Engineer: How does a small helical binder grip a surface where aromatic and aliphatic side chains lie beside aspartate-rich loops? One kind of chemistry sheds water readily, while the other needs polar partners to replace it. The target is NADH-quinone oxidoreductase subunit NuoE from Acidobacteriota, possibly just one domain.

Target sequence: MTGNDTDAGPRLARVIVDQIDALRARYPTEEALLLPALHLVQEHAGGWLSEESIEAVADLLHLPVAKVAGVVSFYDMYHEHPVGRHRIRVCTNLSCQLRGAEELMELLQRELAVGEGQITPDGRCSFVHFECLGSCDTAPMAMIDDDYHENLTPGRLRQIVRELK

Starting minibinder, 83 residues: MSLAEKLYEEEKKKIKELEFKDVSEENAYGKKLYKIFKEKAKKLYKEGKISYEERLEIRKKGLDGHMLNTELYYKKKREKENN

The two are predicted to dock like this:
Amino acid sequence: MTGNDTDAGPRLARVIVDQIDALRARYPTEEALLLPALHLVQEHAGGWLSEESIEAVADLLHLPVAKVAGVVSFYDMYHEHPVGRHRIRVCTNLSCQLRGAEELMELLQRELAVGEGQITPDGRCSFVHFECLGSCDTAPMAMIDDDYHENLTPGRLRQIVRELK
Amino acid sequence: MSLAEKLYEEEKKKIKELEFKDVSEENAYGKKLYKIFKEKAKKLYKEGKISYEERLEIRKKGLDGHMLNTELYYKKKREKENN
Repeated sequence: MTGNDTDAGPRLARVIVDQIDALRARYPTEEALLLPALHLVQEHAGGWLSEESIEAVADLLHLPVAKVAGVVSFYDMYHEHPVGRHRIRVCTNLSCQLRGAEELMELLQRELAVGEGQITPDGRCSFVHFECLGSCDTAPMAMIDDDYHENLTPGRLRQIVRELK
Repeated sequence: MSLAEKLYEEEKKKIKELEFKDVSEENAYGKKLYKIFKEKAKKLYKEGKISYEERLEIRKKGLDGHMLNTELYYKKKREKENN
């Protein structure tokens, strides 16, 4: 039976598939339907798109996975990992590591009581490391809600995080 | 009416008047529209004129505009084929 690839159970909730199908009259090609479909899937998945969700959308719309992934990466309203309402990204390149980026990561874990890549139970925050292209003059730095925060100390970062709603 | 809604309504009026040669031209316009809304929201936020929440709302309206542009492109194409 050639249907074994499709009988692993639904990768998208049935209600989402139905909502996407209802949009076909307004978006008559699969390429036109892609943005509305990704929007619906991300909203139902808690604000991000797993690799499995991206593959499922590609299968549902009969588009190459690479095309769907490219659209996801182009629009920064789509997230490929869990994100809180406030997204914190600590630079861990060599310059930032030498100037205390690990301390900032440890502070975030203690203050938020979750690990890297996890969302606080109230949905408020998430944090990950990343590698910036910054100079050692700005280290250590983090991006908080896509804005630069430079020359951070643990105390200053703690204050910023506690003010995030 | 929020700033995001004001900007969207202004763009919606422009979109309704636009004609595109093909879907490639329509998609290019939609992508450009998203970038313009994103950059405008970023600038206003950095200048302290809007909140972070308002910045996100304006970005979302840029994406809504892209989706509307696509929807209207196909609606107009369908109407020409039926008339």

Analyst: All structures and effects here come from computation, with no experimental measurement. Each round mutates the best binder so far, the reference, and is judged against it.

Engineer: What happens with p.Tyr34Asn and p.Lys38His in helix 2, plus p.Arg55Glu in helix 3?

Analyst: Tyr34 lies against target Tyr75 and Met77 and hydrogen-bonds to Asp76. Lys38 and Arg55 form salt bridges with target Asp76 and Asp147, respectively. The variant scores below the reference and has no reliable pose. Removing positive charges beside aspartates plausibly hurts, but the three effects cannot be separated.

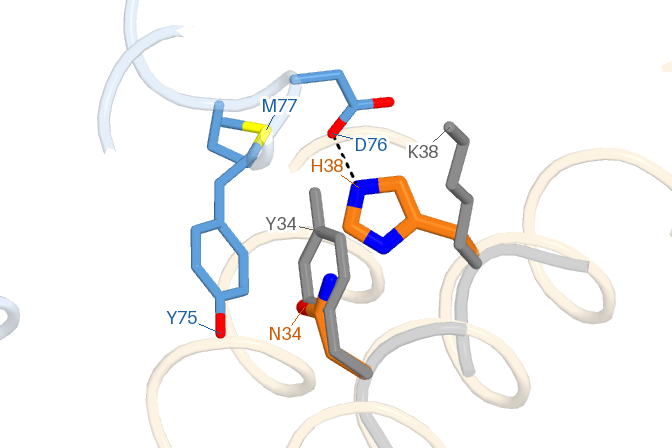
Mutations p.Tyr34Asn and p.Lys38His near target Tyr75, Asp76 and Met77, with old side chains gray, new ones orange and target residues blue. The close-ups each come from a single predicted structure, whose polar contacts are dashed; a bond that most other predictions lack is treated as absent in the text.

Engineer: And p.Tyr52Val, p.Arg59Tyr and p.Glu71Ile, all in helix 3?

Analyst: Tyr52 rests on target Asp145. Arg59 pairs with target Asp76 and Asp146 and touches Met77, while Glu71 pairs with target Arg26 and touches Tyr27. Computed binding goes down sharply, leaving the pose uncertain. Lost salt bridges are a likely contributor.

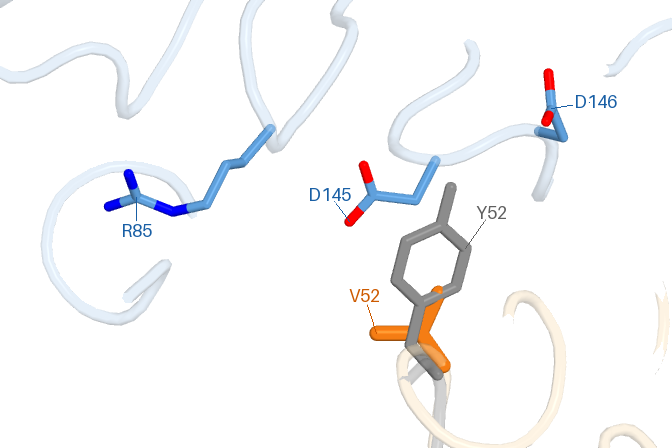
Mutation p.Tyr52Val, overlaid on the earlier pose, with target Arg85, Asp145 and Asp146.

Engineer: What about p.Leu63Lys alone?

Analyst: Leu63, in helix 3, sits against target Leu35 and Tyr75. Lysine is predicted to destabilize the complex greatly, and no dependable pose emerges. Burying a charge among these hydrophobic neighbours is probably costly.

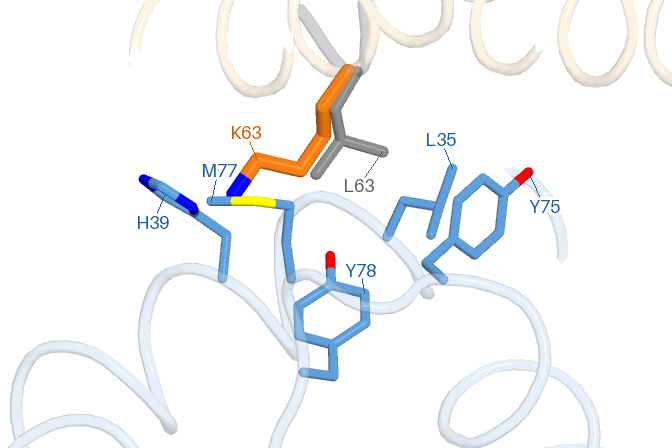
Mutation p.Leu63Lys, overlaid on the earlier pose, with target Leu35, His39, Tyr75, Met77 and Tyr78.

Engineer: How does p.Leu63Gln compare?

Analyst: It replaces the same contacts with target Leu35 and Tyr75, and is expected to hurt, though less severely. The pose is again unresolved. Even an uncharged polar group seems poorly suited here, and the starting design remains the reference.

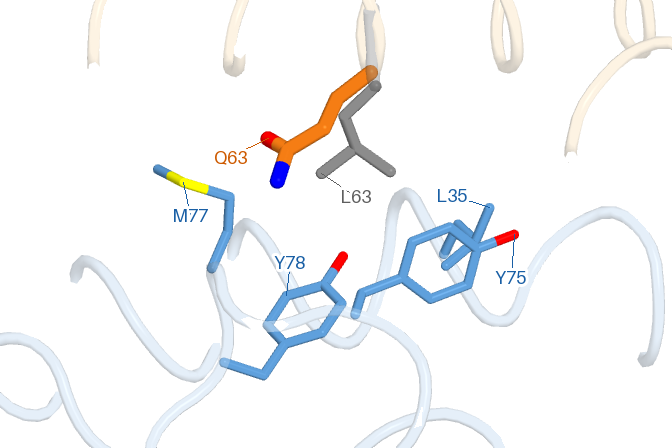
Mutation p.Leu63Gln, overlaid on the earlier pose, with target Leu35, Tyr75, Met77 and Tyr78.

Engineer: What does p.Tyr52Gln do?

Analyst: Tyr52 has only its packing against target Asp145. With glutamine, computed binding goes up, and this becomes the reference. Gln52 lies against target Arg85 and His86, hydrogen-bonding to the Arg85 backbone and to Asp145. Binder Lys38 and Lys42 also gain salt bridges to target Asp146 and Asp147, respectively. An amide can both donate and accept hydrogen bonds, and its smaller size may let neighbouring charges settle closer.

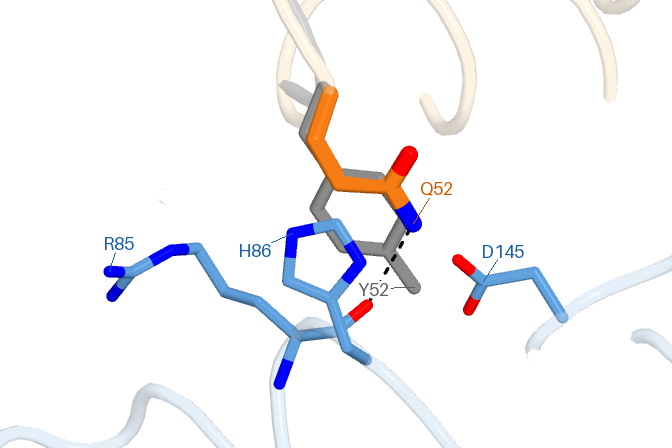
Mutation p.Tyr52Gln, with the old binder overlaid on the new pose, beside target Arg85, His86 and Asp145.

Engineer: On that background, what about p.Tyr34Glu?

Analyst: Tyr34 covers target Tyr75 and Met77 and hydrogen-bonds to Asp76 and the Met77 backbone. The variant scores far below the reference and cannot be placed with confidence. Glutamate presumably sacrifices the ring's packing while bringing negative charge beside target Asp76.

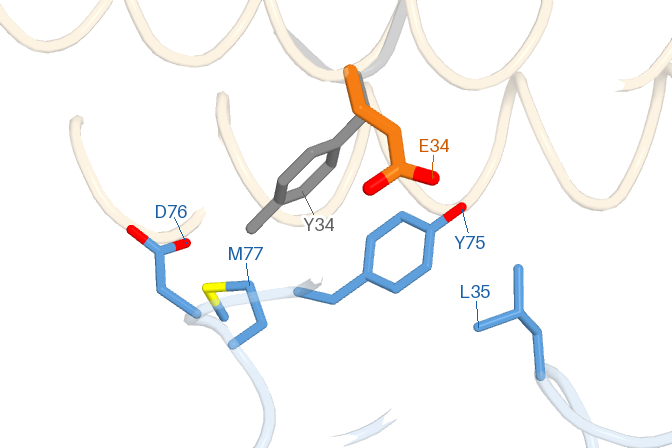
Mutation p.Tyr34Glu, overlaid on the earlier pose, with target Leu35, Tyr75, Asp76 and Met77.

Engineer: And p.Arg55Tyr?

Analyst: In this reference, Arg55 pairs with target Asp146. The mutation is predicted to destabilize the complex. Tyr55 finds no lasting partner, and the recently gained salt bridges of binder Lys38 and Lys42 disappear, although Tyr34 adds a hydrogen bond to the target Asp76 backbone. Arginine's charge probably helps hold the acidic loop close.

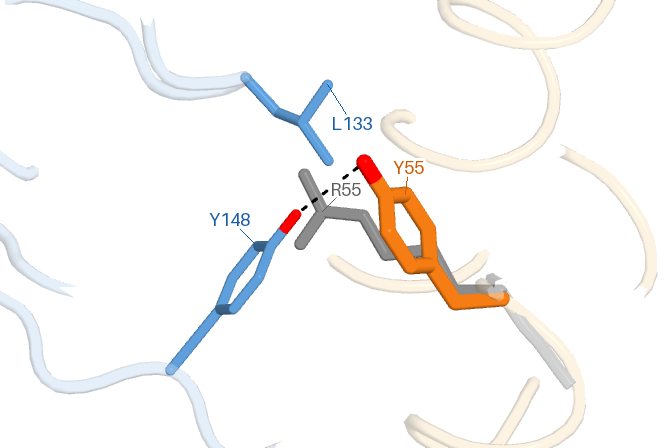
Mutation p.Arg55Tyr, with the old binder overlaid on the new pose, and target Leu133 and Tyr148.

Engineer: What of p.Lys46Arg in helix 2?

Analyst: Lys46 forms a salt bridge with target Asp147. Computed binding goes down. Arginine keeps that bridge, so the contacts do not explain the drop.

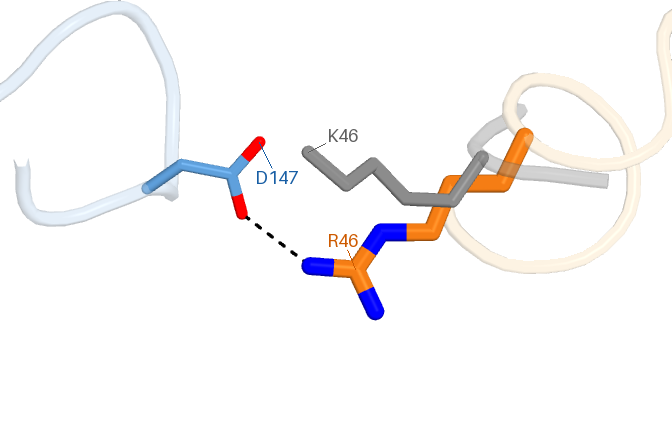
Mutation p.Lys46Arg beside target Asp147.

Engineer: How about p.Lys16Glu, p.Lys31His and p.Asp64Phe, in helices 1, 2 and 3?

Analyst: Lys31 leans on target Phe74, while Lys16 and Asp64 have no persistent target partner. The combination is predicted to stabilize the complex greatly, and all three join Gln52 in the reference. Glu16 makes no steady contact, His31 still meets target Phe74, and Phe64 reaches target His39. Binder Tyr34 gains a hydrogen bond to the target Asp76 backbone, while binder Leu63 leaves target Leu35. Trading an unused carboxylate for aromatic packing could explain the gain, but no mutation is isolated.

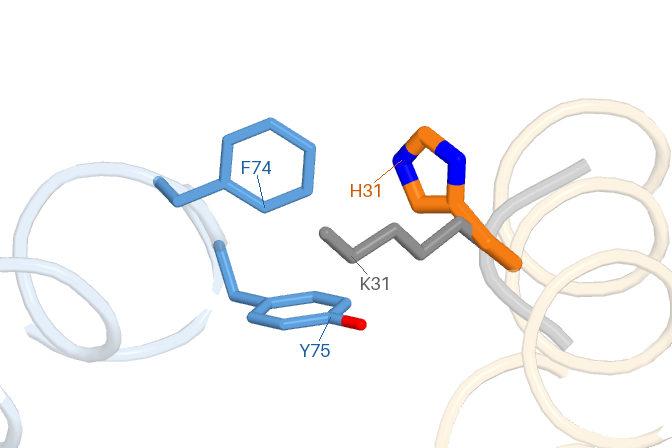
Mutation p.Lys31His beside target Phe74 and Tyr75.

Engineer: What follows from p.His31Arg, p.Lys60Gln and p.Leu63Phe?

Analyst: His31 touches target Phe74, Lys60 in helix 3 pairs with target Glu43, and Leu63 now rests on target Tyr78. Computed binding is essentially unchanged, so the reference stays. Arg31 retains target Phe74, Gln60 meets target Met77, and Phe63 spreads over target Leu35, Tyr75, Met77 and Tyr78. However, the Glu43 bridge goes, as do binder Tyr34's bonds to the target backbone and Lys38's packing against target Asp146. Gains and losses may cancel.

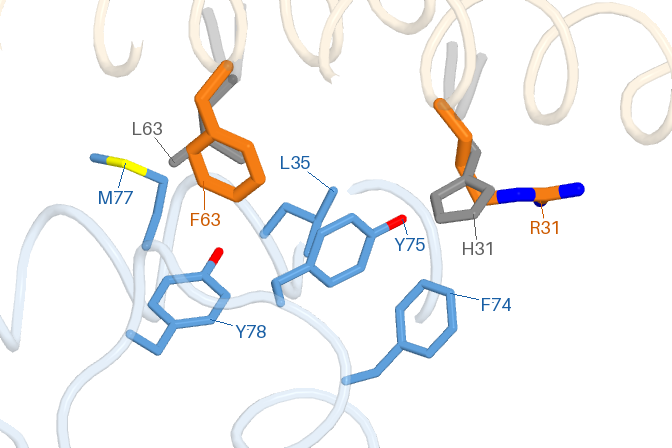
Mutations p.Leu63Phe and p.His31Arg with target Leu35, Phe74, Tyr75, Met77 and Tyr78.

Engineer: And p.Tyr34Met, p.Lys46Arg and p.Leu63Tyr together?

Analyst: Tyr34 engages target Tyr75, Asp76 and Met77, Lys46 pairs with target Asp147, and Leu63 meets target Tyr78. This set is expected to hurt badly, and it yields no trustworthy pose. Methionine cannot reproduce tyrosine's hydroxyl bonds, though either accompanying mutation may contribute.

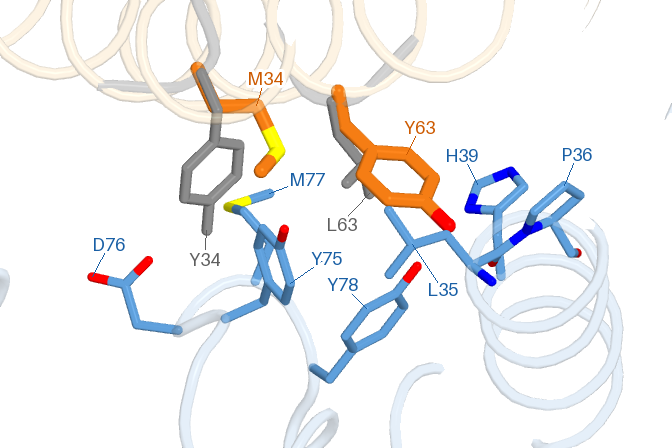
Mutations p.Tyr34Met and p.Leu63Tyr, overlaid on the earlier pose, with target residues including Leu35, Tyr75, Asp76, Met77 and Tyr78.

Engineer: What about p.Gln52Tyr, p.Leu56Arg and p.Leu63Phe along helix 3?

Analyst: Gln52 engages target Arg85, His86 and Asp145, Leu56 grazes target Met77 and Arg85, and Leu63 contacts target Tyr78. The result scores far below the reference. Tyr52 keeps glutamine's partners and hydrogen bonds, Arg56 only brushes target Arg85, and Phe63 covers target Tyr75, Met77 and Tyr78. Binder Tyr34 loses its bond to the target Asp76 backbone, and binder Lys38 and Lys42 lose contacts with target Asp146. Added bulk may displace helix 2, and the neighbouring arginines may repel each other.

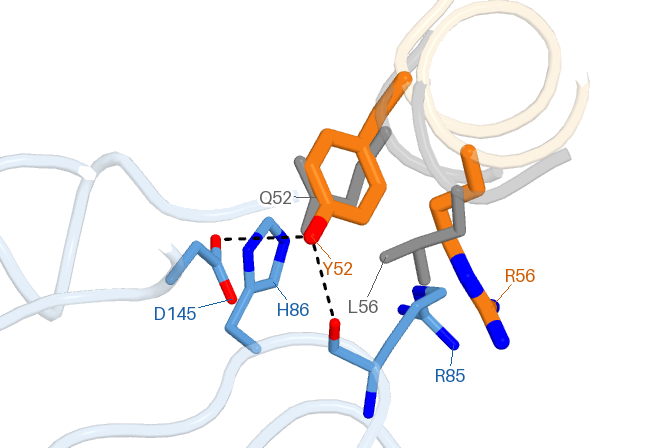
Mutations p.Gln52Tyr and p.Leu56Arg beside target Arg85, His86 and Asp145.

Engineer: What does p.Asn27Asp do in helix 2?

Analyst: Asn27 has no stable contact with the target. The variant scores about level with the reference and is not kept. Aspartate finds no partner either, which probably explains the tolerance.

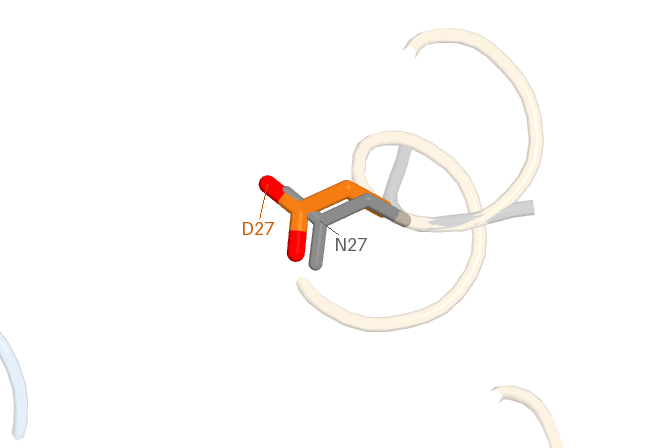
Mutation p.Asn27Asp, with no target residue near enough to draw.

Engineer: And p.Leu68Tyr in helix 3?

Analyst: Leu68 only skims target Tyr27. Computed binding holds roughly steady, and the reference stands. Tyrosine makes the same glancing contact, suggesting that this position is too peripheral for a ring to add much.

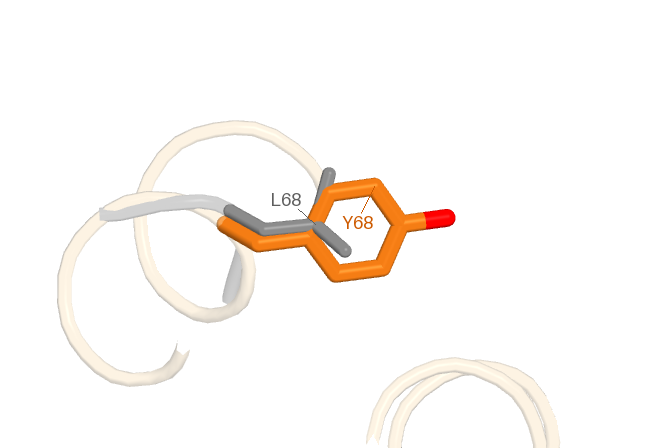
Mutation p.Leu68Tyr, with no target residue within drawing range.

Engineer: How do p.Lys46Ser, p.Gln52Tyr and p.Leu56Arg fare?

Analyst: Lys46 pairs with target Asp147, Gln52 engages target Arg85, His86 and Asp145, and Leu56 lightly touches target Met77 and Arg85. Together the mutations are expected to hurt. Ser46 loses contact, Tyr52 preserves glutamine's partners, and Arg56 grazes target Arg85. Binder Lys42 releases target Asp146 and Asp147, and binder Glu53 leaves target Arg85. Weaker pairing with the acidic loop is a plausible cause.

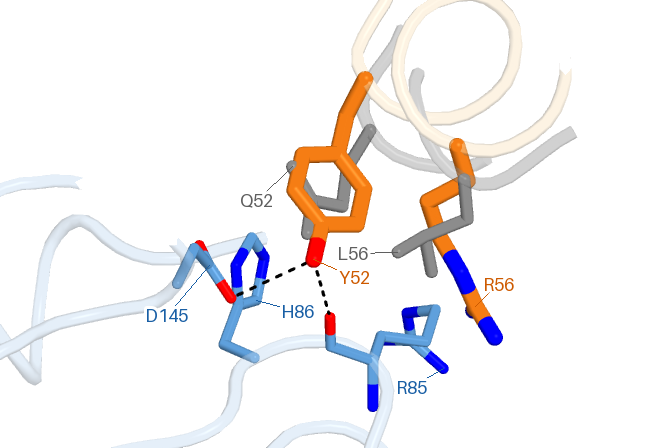
Mutations p.Gln52Tyr and p.Leu56Arg with target Arg85, His86 and Asp145.

Engineer: What happens with p.Leu63Ile?

Analyst: Leu63 sits against target Tyr78. Its isomer is predicted to destabilize the complex severely. Ile63 meets target Leu35 and Tyr75 instead, binder His31 gains a hydrogen bond to that tyrosine, and binder Tyr34 loses its bond to the target Met77 backbone. Branching nearer the main chain may alter how the helix seats, though the contacts hardly explain so large an effect.

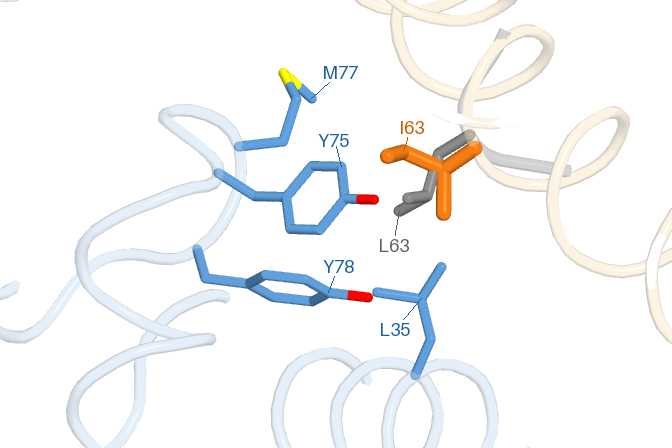
Mutation p.Leu63Ile with target Leu35, Tyr75, Met77 and Tyr78.

Engineer: Which design is best overall?

Analyst: The one carrying p.Lys16Glu, p.Lys31His, p.Tyr52Gln and p.Asp64Phe. Its computed binding is far above that of the start, and its interface is modelled with confidence.

Its sequence: MSLAEKLYEEEKKKIEELEFKDVSEENAYGHKLYKIFKEKAKKLYKEGKISQEERLEIRKKGLFGHMLNTELYYKKKREKENN

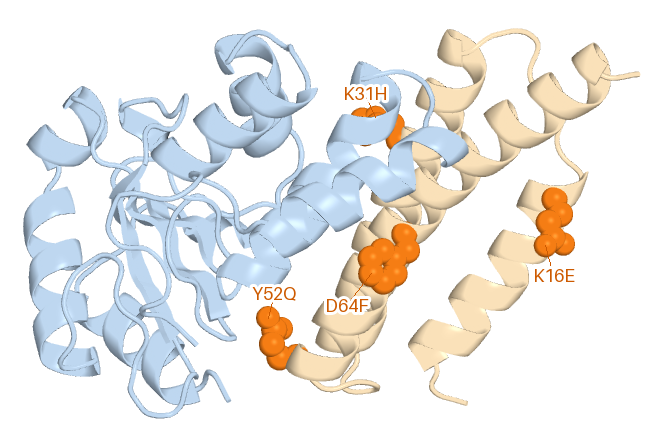
The whole final complex, with the target pale blue, the binder pale orange and side chains that differ from the start as orange spheres.

Engineer: So what does this target want from a binder?

Analyst: The predictions favor positive side chains facing target Asp76, Asp146 and Asp147, supplied by binder Lys38, Lys42, Lys46, Arg55 and Arg59. Charge is not everything, since lysine is preferred to arginine at 46. They also favor binder Tyr34, which combines ring packing with hydrogen bonds, and Gln52 beside target Arg85 and Asp145. Tyrosine at 52 can make the same bonds, so glutamine's advantage may lie in fit.

At the hydrophobic patch, they favor leucine at binder position 63, where phenylalanine breaks even only in one combination. Binder Phe64 against target His39 and binder His31 against target Phe74 are supported as a set with Glu16. Binder His66, Met67, Thr70 and Tyr74 extend the modelled interface, but their preferences are untested.

The predictions argue against glutamate at binder position 34, against lysine, glutamine or isoleucine at 63, and against stripping positive charge from the face that meets the target's aspartates.